Interviewer: The target is a Streptococcus lysyl-tRNA synthetase, possibly a single domain of it: MPRFGADTTSELEKENASAGINNNDSTGGGKTLNTSIRSAYSGADITPVYQLSSGSRIVMYYNGGGDNYIGSDTRLAMAPQFGNHVKIHTSGSWSPDSY

The starting nanobody, numbered sequentially like the target, is: QVQLQESGGGLVQAGGSLRLSCAASERTYTIYYDGWFRQGPGKEREFAAAINYNGRYTYYADSVKGRFTISRDNDKNTVYLQMNSLKPDDTAVYYCAASTSPRLNGYYREDKYAYWGQGTQVTVSS

The two are predicted to dock like this:
């Protein structure tokens, strides 16, 4: 499962029908983040927005099922849950495919 | 607004080849896949082939698999259908289409395509 830092995630191709996975190591200040998986092509969300707590692991289900998005280039999106003007550092790993 | 124009149709003898082109008026990041559909005399329009926006996934109706090849050139905003080993049953008006649906598994369904060309006639004689 690819690792990521605070700046951005790399694009990953979705290769199977499984749900996405986001394993968080930490969020800056312990803040809760809003997170979704997006098309790297259009920027549109292809999962709902999930809440991500520091140090947590979440399964991210695709809108209408993961089989809809096989072959998509994907990117993880993360943002502070509340209108925070300060950058939030975060680290962890994610995949568009839980298998 | 995306406009699609097919070209390359015509009359060809059975066993021959044709290459259809579908030129789009502009590149847009809202088109997730492109397809070719065909309508033979007295028949309903049917799926023939599709390709995703990055060209890595292609799909074919069983009736054309192994004989037709879909490809794309994103620099030219053009999708191609190479048709080999043509048969009289391939005679149809061929339409290209483009979909704005991010759900890629809808590639075979006409109702998922937002933009359509006007069609180009392919006639295969025996």
């Amino acid at each position: 499962m690819p690792r990521f830092g605070a700046d951005t995630t790399s694009e990953l191709e979705k290769e199977n029908a499984s749900a996405g996975i986001n394993n968080n190591d930490s969020t800056g200040g312990g803040k809760t983040l809003n997170t979704s998986i997006r098309s790297a092509y259009s920027g549109a969300d292809i999962t709902p927005v999930y809440q991500l707590s520091s140090g947590s692991r979440i399964v991210m289900y695709y809108n209408g099922g993961g089989d809809n998005y096989i072959g998509s280039d994907t990117r993880l999106a993360m943002a502070p849950q509340f209108g925070n003007h300060v950058k939030i550092h975060t680290s962890g790993s994610w995949s568009p495919d839980s298998y | 607004q995306v406009q699609l124009q097919e070209s390359g149709g015509g009359l060809v003898q059975a066993g021959g080849s044709l290459r259809l082109s579908c030129a789009a008026s502009e590149r847009t990041y809202t088109i997730y896949y492109d397809g070719w559909f065909r309508q033979g005399p007295g028949k309903e329009r049917e799926f023939a082939a599709a390709i995703n926006y990055n060209g890595r996934y292609t799909y074919y109706a069983d009736s054309v698999k192994g004989r037709f090849t879909i490809s794309r050139d994103n620099d030219k905003n053009t999708v191609y259908l190479q048709m080999n080993s043509l048969k009289p049953d391939d005679t149809a008006v061929y339409y290209c289409a483009a979909s704005t649906s991010p759900r890629l598994n809808g590639y075979y369904r006409e109702d998922k395509y937002a933009y359509w060309g006007q069609g180009t006639q392919v006639t295969v004689s025996s």

Designer: Every structure and binding outcome here comes from computation rather than experiment.

Interviewer: The first round is L104I, in CDR3. Is the variant predicted to bind more tightly than the parent, the best design so far?

Designer: No, far less tightly. The binder's Leu104 makes a backbone-to-backbone hydrogen bond with the target's Asn68 and rests against its Gly71. With isoleucine, no reliable binding arrangement emerges. Isoleucine branches right beside the main chain, which may disturb that close backbone pairing.

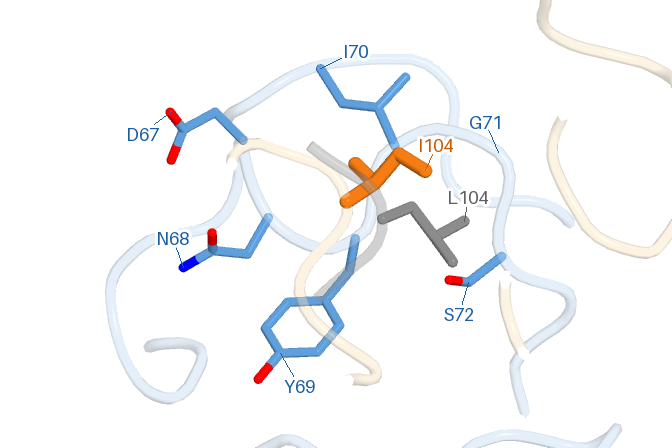
L104I near target residues Asp67 to Ser72, with the old side chain gray, the new one orange and the target's residues blue. Only one of the repeated predictions is pictured each time, with dashes for its possible hydrogen bonds; the text counts only contacts that most of the models share.

Interviewer: Does R103M, next door, make the modelled association less stable?

Designer: No, stability is about the same, so the parent stays. The binder's Arg103 lies against Asn68 and Tyr69 in a target helix, and methionine does likewise. Both side chains are long and flexible, which suggests that their shape matters more here than arginine's charge.

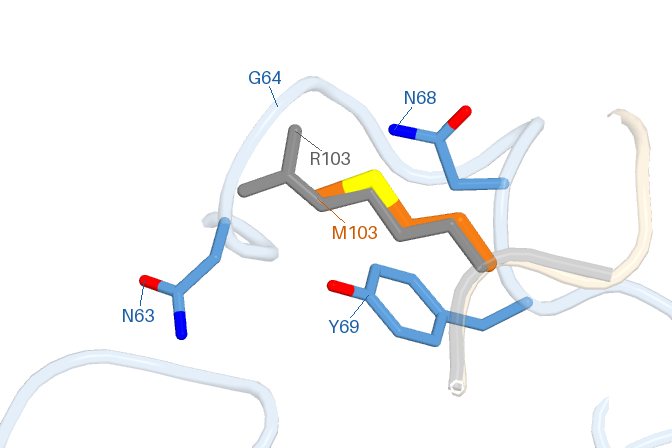
R103M with the target's Asn63, Gly64, Asn68 and Tyr69.

Interviewer: What would you expect from Y53F, in CDR2?

Designer: Expect much weaker binding. The binder's Tyr53 leans on the target's Tyr41 and hydrogen-bonds to its Asp73, including that residue's backbone. The phenylalanine variant cannot be placed with confidence. It keeps the ring and lacks only the hydroxyl, so that group's hydrogen bonding is probably essential.

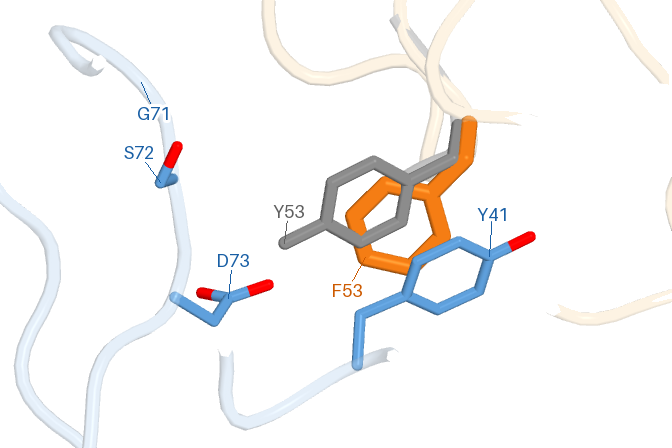
Y53F laid onto the parent's pose, near the target's Tyr41 and Asp73.

Interviewer: Back in CDR3, does R103P bind more tightly in the prediction?

Designer: No, far less tightly. Where arginine meets the target's Asn68 and Tyr69, proline leaves no dependable complex to inspect. It lacks the reach of arginine or methionine, and its ring restricts the backbone, possibly distorting the neighbouring binder residue Leu104.

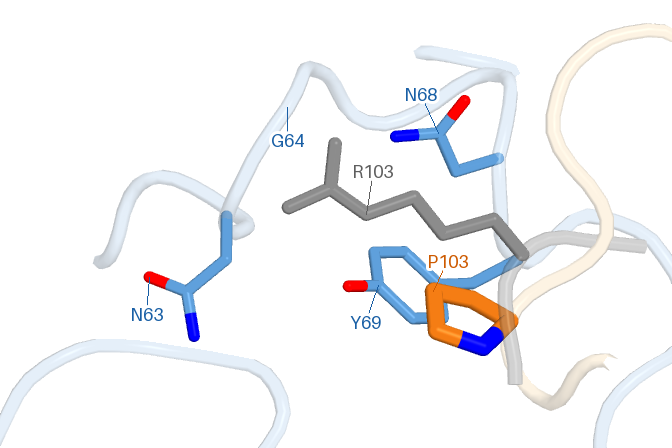
R103P with the target's Asn63, Gly64, Asn68 and Tyr69.

Interviewer: Does N105R, in the same loop, destabilize the computed association?

Designer: Yes, it becomes plainly less stable. The binder's Asn105 nestles against the target's Asp67 and Asn68 and hydrogen-bonds to both. Arginine still touches them, but trades those bonds for a salt bridge to Asp67 and a backbone pairing with Asn68. A compact amide seems to suit this spot better, even with an opposite charge on offer.

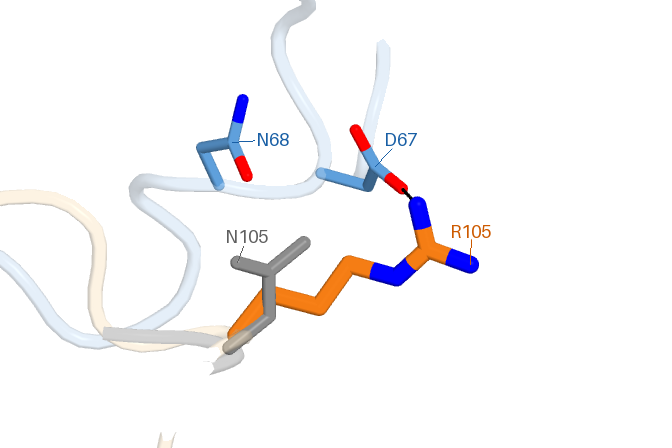
N105R with the target's Asp67 and Asn68.

Interviewer: What should we expect if Y29M is applied in CDR1?

Designer: Stronger binding, probably, and this variant becomes the parent. The binder's Tyr29 sits against the target's Tyr41, whereas Met29 makes no lasting target contact. The binder's Thr30 now meets Tyr41, and its Thr28 loses a backbone hydrogen bond to that residue. The loop may settle more comfortably, though the contacts alone do not explain the gain.

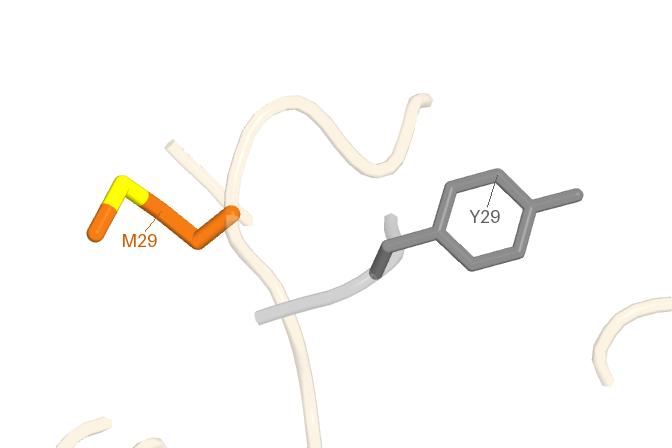
Y29M with the old binder laid onto the new pose and no target residue close enough to draw.

Interviewer: Is N105G, in CDR3, predicted to bind more tightly than this new parent?

Designer: No, much less tightly. Asparagine hydrogen-bonds to the target's Asp67 and Asn68, while the glycine variant has no trustworthy position on the target. Removing the side chain presumably costs both those bonds and the close fit, and it may loosen the loop.

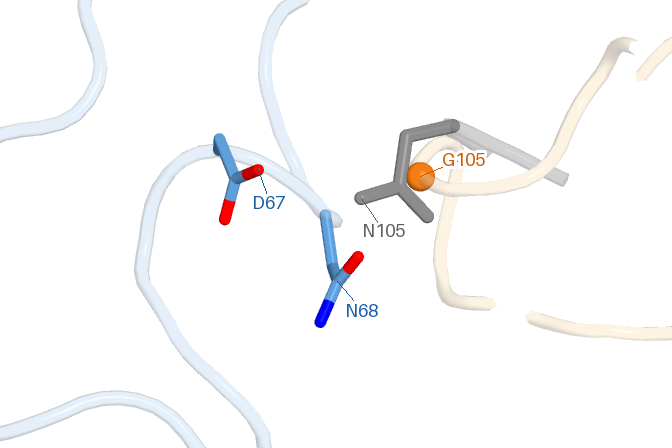
N105G with the target's Asp67 and Asn68.

Interviewer: Does Y32S, in CDR1, make the predicted association less stable?

Designer: Yes, far less stable. The binder's Tyr32 lies along Tyr41 and Ser42 in a target loop and hydrogen-bonds to Ser42. With serine, the placement becomes uncertain. Serine has a hydroxyl too, but is probably too short to present it in the same place or cover the same surface.

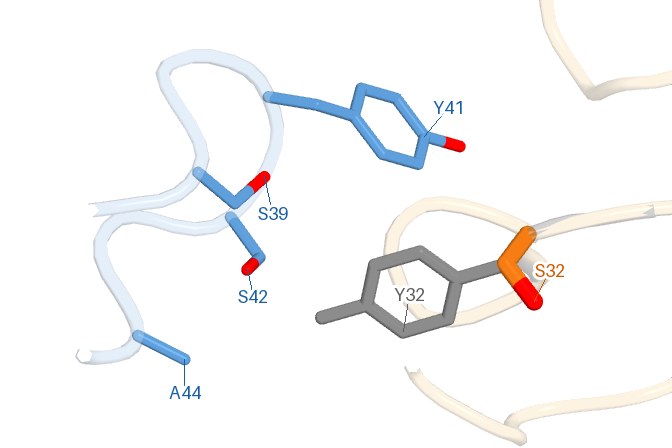
Y32S laid onto the parent's pose, near the target's Ser39, Tyr41, Ser42 and Ala44.

Interviewer: What would you expect from R103L, in CDR3?

Designer: Expect much weaker binding. Leucine touches the target's Asn68 and Tyr69 just as arginine does, so the contacts do not account for the drop. Since methionine is tolerated, albeit in the earlier parent, lost charge is an unlikely cause. Leucine's shorter, forked shape may fit poorly.

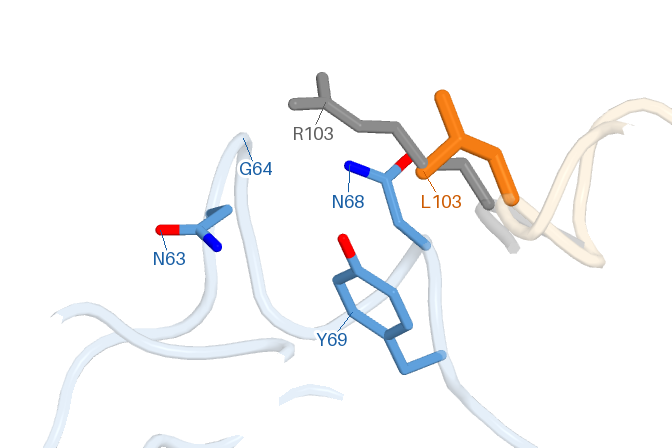
R103L with the target's Asn63, Gly64, Asn68 and Tyr69.

Interviewer: Does T30H, in CDR1, tighten the modelled binding?

Designer: No, it binds about as tightly, and threonine stays. Thr30 touches the target's Tyr41. Histidine keeps that contact, hydrogen-bonds to the backbone of Tyr41 and reaches the target's Ser42. However, the binder's Tyr32 no longer presses against Ser42, nor its Asn105 against the target's Asp67. The gains and losses appear to cancel.

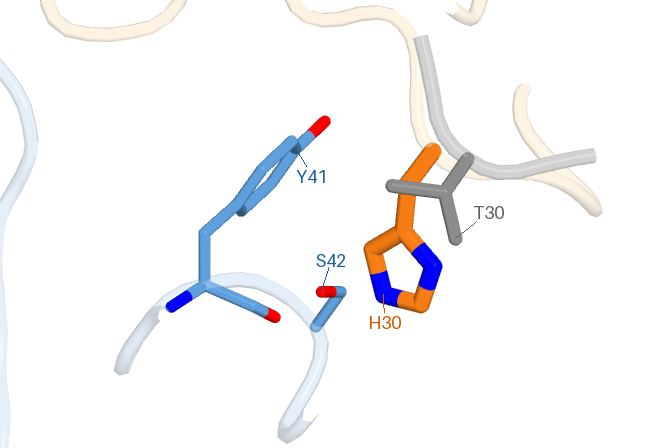
T30H with the target's Tyr41 and Ser42.

Interviewer: Does P102V, in CDR3, make the computed association less stable?

Designer: No, it becomes more stable, and the substitution joins Y29M in the parent. The binder's Pro102 only grazes the target's Asn68 and Tyr69, while valine settles against Tyr69. A branched hydrophobic side chain plausibly suits that aromatic ring, and releasing proline's backbone constraint may also help.

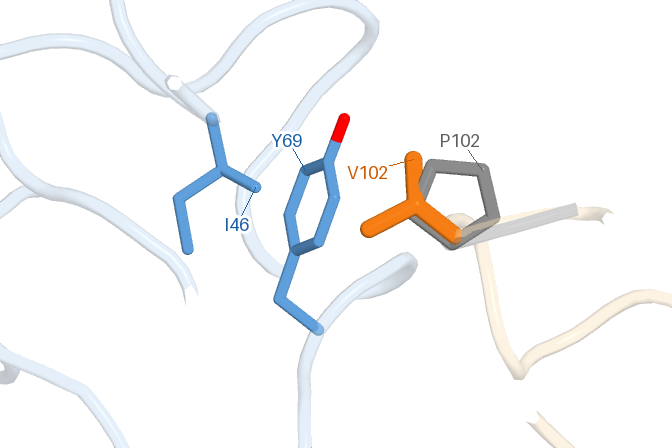
P102V with the target's Ile46 and Tyr69.

Interviewer: What would you expect from N105G now that Val102 is in the same loop?

Designer: Much weaker binding again. The parent's Asn105 still hydrogen-bonds to the target's Asp67 and Asn68, and glycine again yields no credible complex. The added contact at position 102 apparently cannot replace that polar attachment.

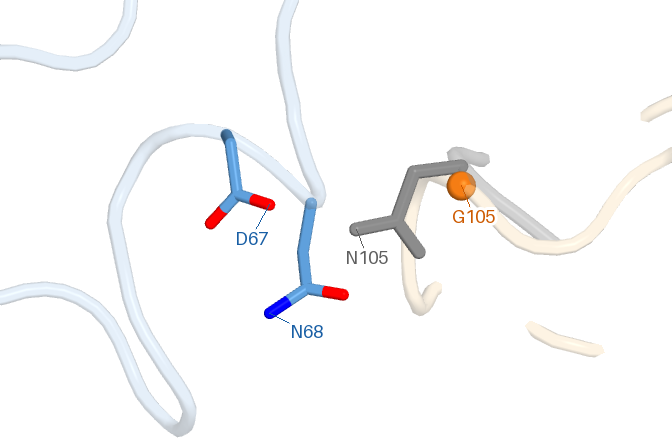
N105G laid onto the parent's pose, near the target's Asp67 and Asn68.

Interviewer: Is Y32L, in CDR1, predicted to bind more tightly than the parent?

Designer: No, far less tightly. Tyrosine covers the target's Tyr41 and Ser42 and hydrogen-bonds to the latter, whereas the leucine variant finds no convincing fit. Leucine offers hydrophobic bulk and serine a hydroxyl, yet neither suffices. The position seems to need tyrosine's combination of ring, reach and polar tip.

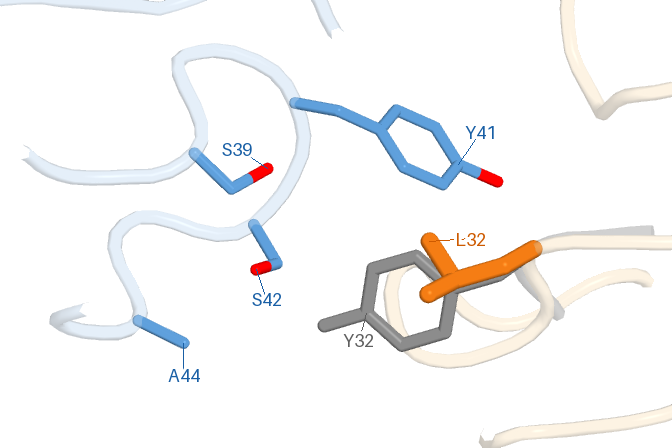
Y32L laid onto the parent's pose, near the target's Ser39, Tyr41, Ser42 and Ala44.

Interviewer: Does Y53W, in CDR2, destabilize the modelled association?

Designer: Yes, greatly. Tyrosine bridges the target's Tyr41 and Asp73, and with tryptophan the binder's position is unresolved. Tryptophan can donate a hydrogen bond, but from a bulkier ring and at a different angle. Together with phenylalanine, this suggests that Asp73 needs a precisely placed hydroxyl.

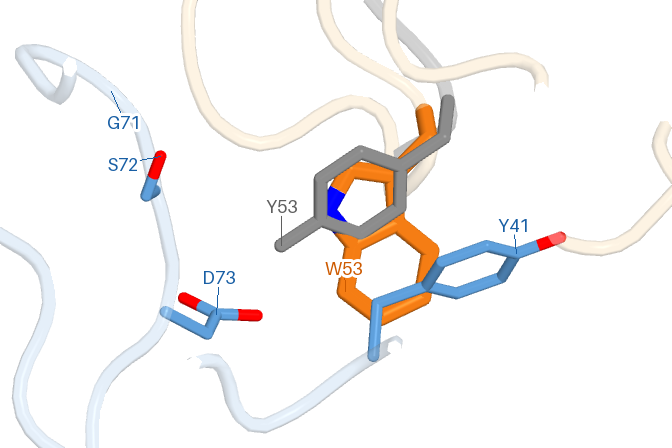
Y53W with the target's Tyr41, Gly71, Ser72 and Asp73.

Interviewer: What should we expect from R56Y, also in CDR2?

Designer: Much weaker binding, likely. The binder's Arg56 forms salt bridges with Glu13 and Asp73, both on target strands. The tyrosine variant has no well-defined binding mode. A neutral ring presumably cannot stand in for a positive charge shared between acidic side chains.

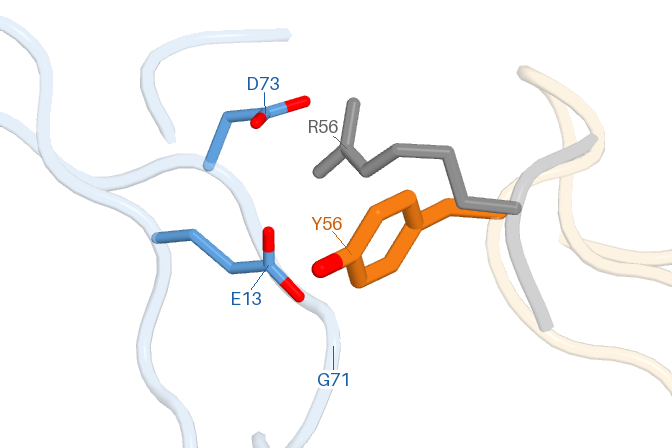
R56Y laid onto the parent's pose, near the target's Glu13, Gly71 and Asp73.

Interviewer: Does V102I, in CDR3, bind more tightly in the prediction?

Designer: No, about as tightly, so valine stays. Isoleucine keeps valine's contact with the target's Tyr69 and extends to its Ile46. There seems to be room for the extra carbon, but the wider contact brings no clear benefit.

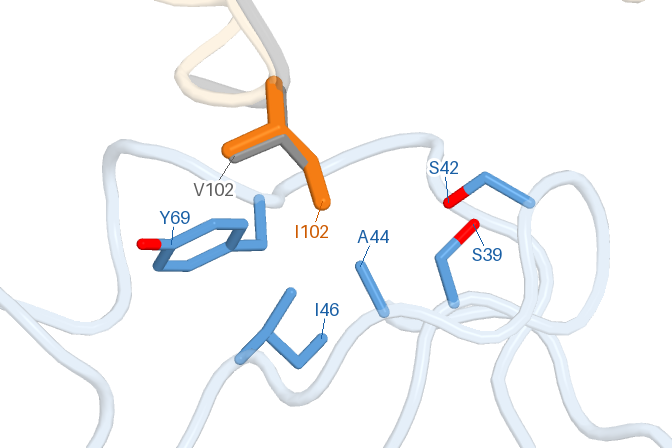
V102I with the target's Ser42, Ala44, Ile46 and Tyr69.

Interviewer: Does N54Y, in CDR2, make the predicted association less stable?

Designer: Yes, far less stable. The binder's Asn54 hydrogen-bonds to the target's Asp73 and to the backbone of its Gly71. Tyrosine gives no arrangement that can be trusted. Its ring is probably too large for a place where a small amide bonds at close range.

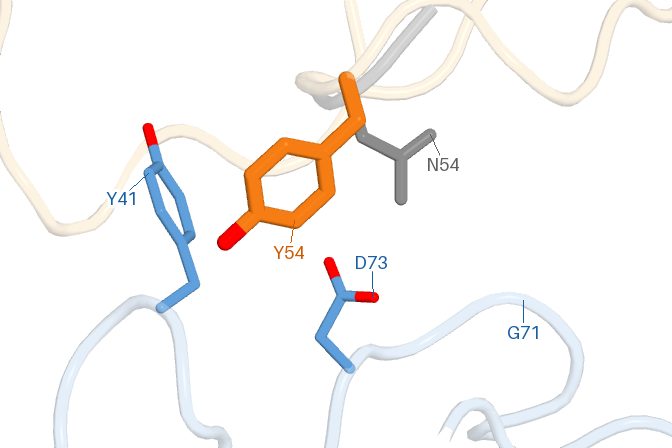
N54Y laid onto the parent's pose, near the target's Tyr41, Gly71 and Asp73.

Interviewer: What would you expect from R56I, in the same loop?

Designer: Expect much weaker binding. Isoleucine cannot make arginine's salt bridges to the target's Glu13 and Asp73, and the variant is not docked with any certainty. With aromatic and aliphatic replacements both faring badly, the lost charge is the likeliest common cause, though arginine's reach may matter too.

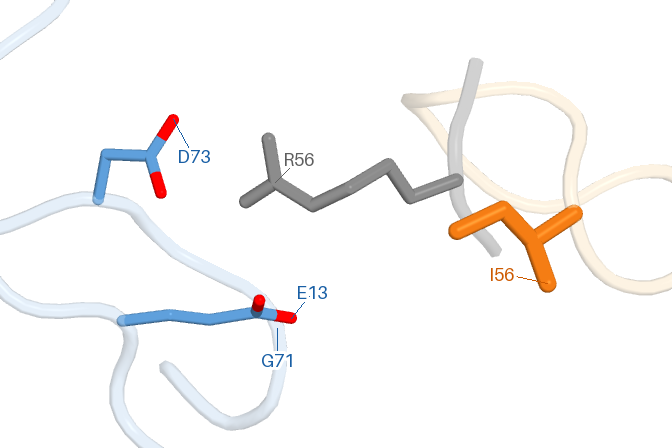
R56I with the target's Glu13, Gly71 and Asp73.

Interviewer: Which design comes out best overall?

Designer: The one carrying Y29M+P102V. It is predicted to bind far better than the starting nanobody, although confidence in its modelled interface is only moderate. Its sequence is: QVQLQESGGGLVQAGGSLRLSCAASERTMTIYYDGWFRQGPGKEREFAAAINYNGRYTYYADSVKGRFTISRDNDKNTVYLQMNSLKPDDTAVYYCAASTSVRLNGYYREDKYAYWGQGTQVTVSS

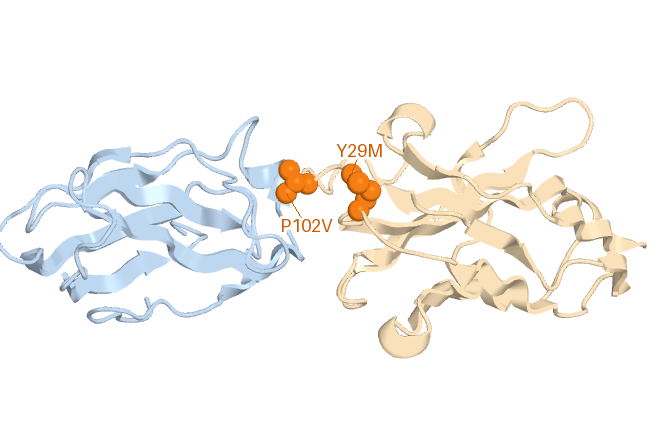
The whole final complex, with the target pale blue, the binder pale orange and the side chains changed by Y29M+P102V as orange spheres.

Interviewer: So what does this target want from a binder?

Designer: Around the target's Glu13, Gly71 and Asp73, the predictions favor precise polar chemistry from CDR2: tyrosine's hydroxyl at 53, a small amide at 54 and arginine's positive charge at 56. The binder's Tyr57 also contacts the target's Glu13, Ile70 and Gly71, but its importance is untested.

At the target's Tyr41 and Ser42, they favor tyrosine at CDR1 position 32, alongside an untested backbone hydrogen bond from the binder's Ile31. Position 30 accepts threonine or histidine, and 29 does better as methionine than as tyrosine.

Along the target's helix from Asp67 to Tyr69, they favor a CDR3 with valine or isoleucine at 102, a long unbranched chain such as arginine or methionine at 103, leucine at 104 and asparagine at 105.

The predictions argue against replacing the hydrogen-bonding tyrosines, enlarging Asn54, neutralizing Arg56 or trading Asn105 for glycine or arginine. They also disfavor proline or leucine at 103 and isoleucine at 104, so even a similar-looking side chain deserves caution. The computed gains come from the edges of the interface, at positions whose original side chains make no hydrogen bond or salt bridge to the target.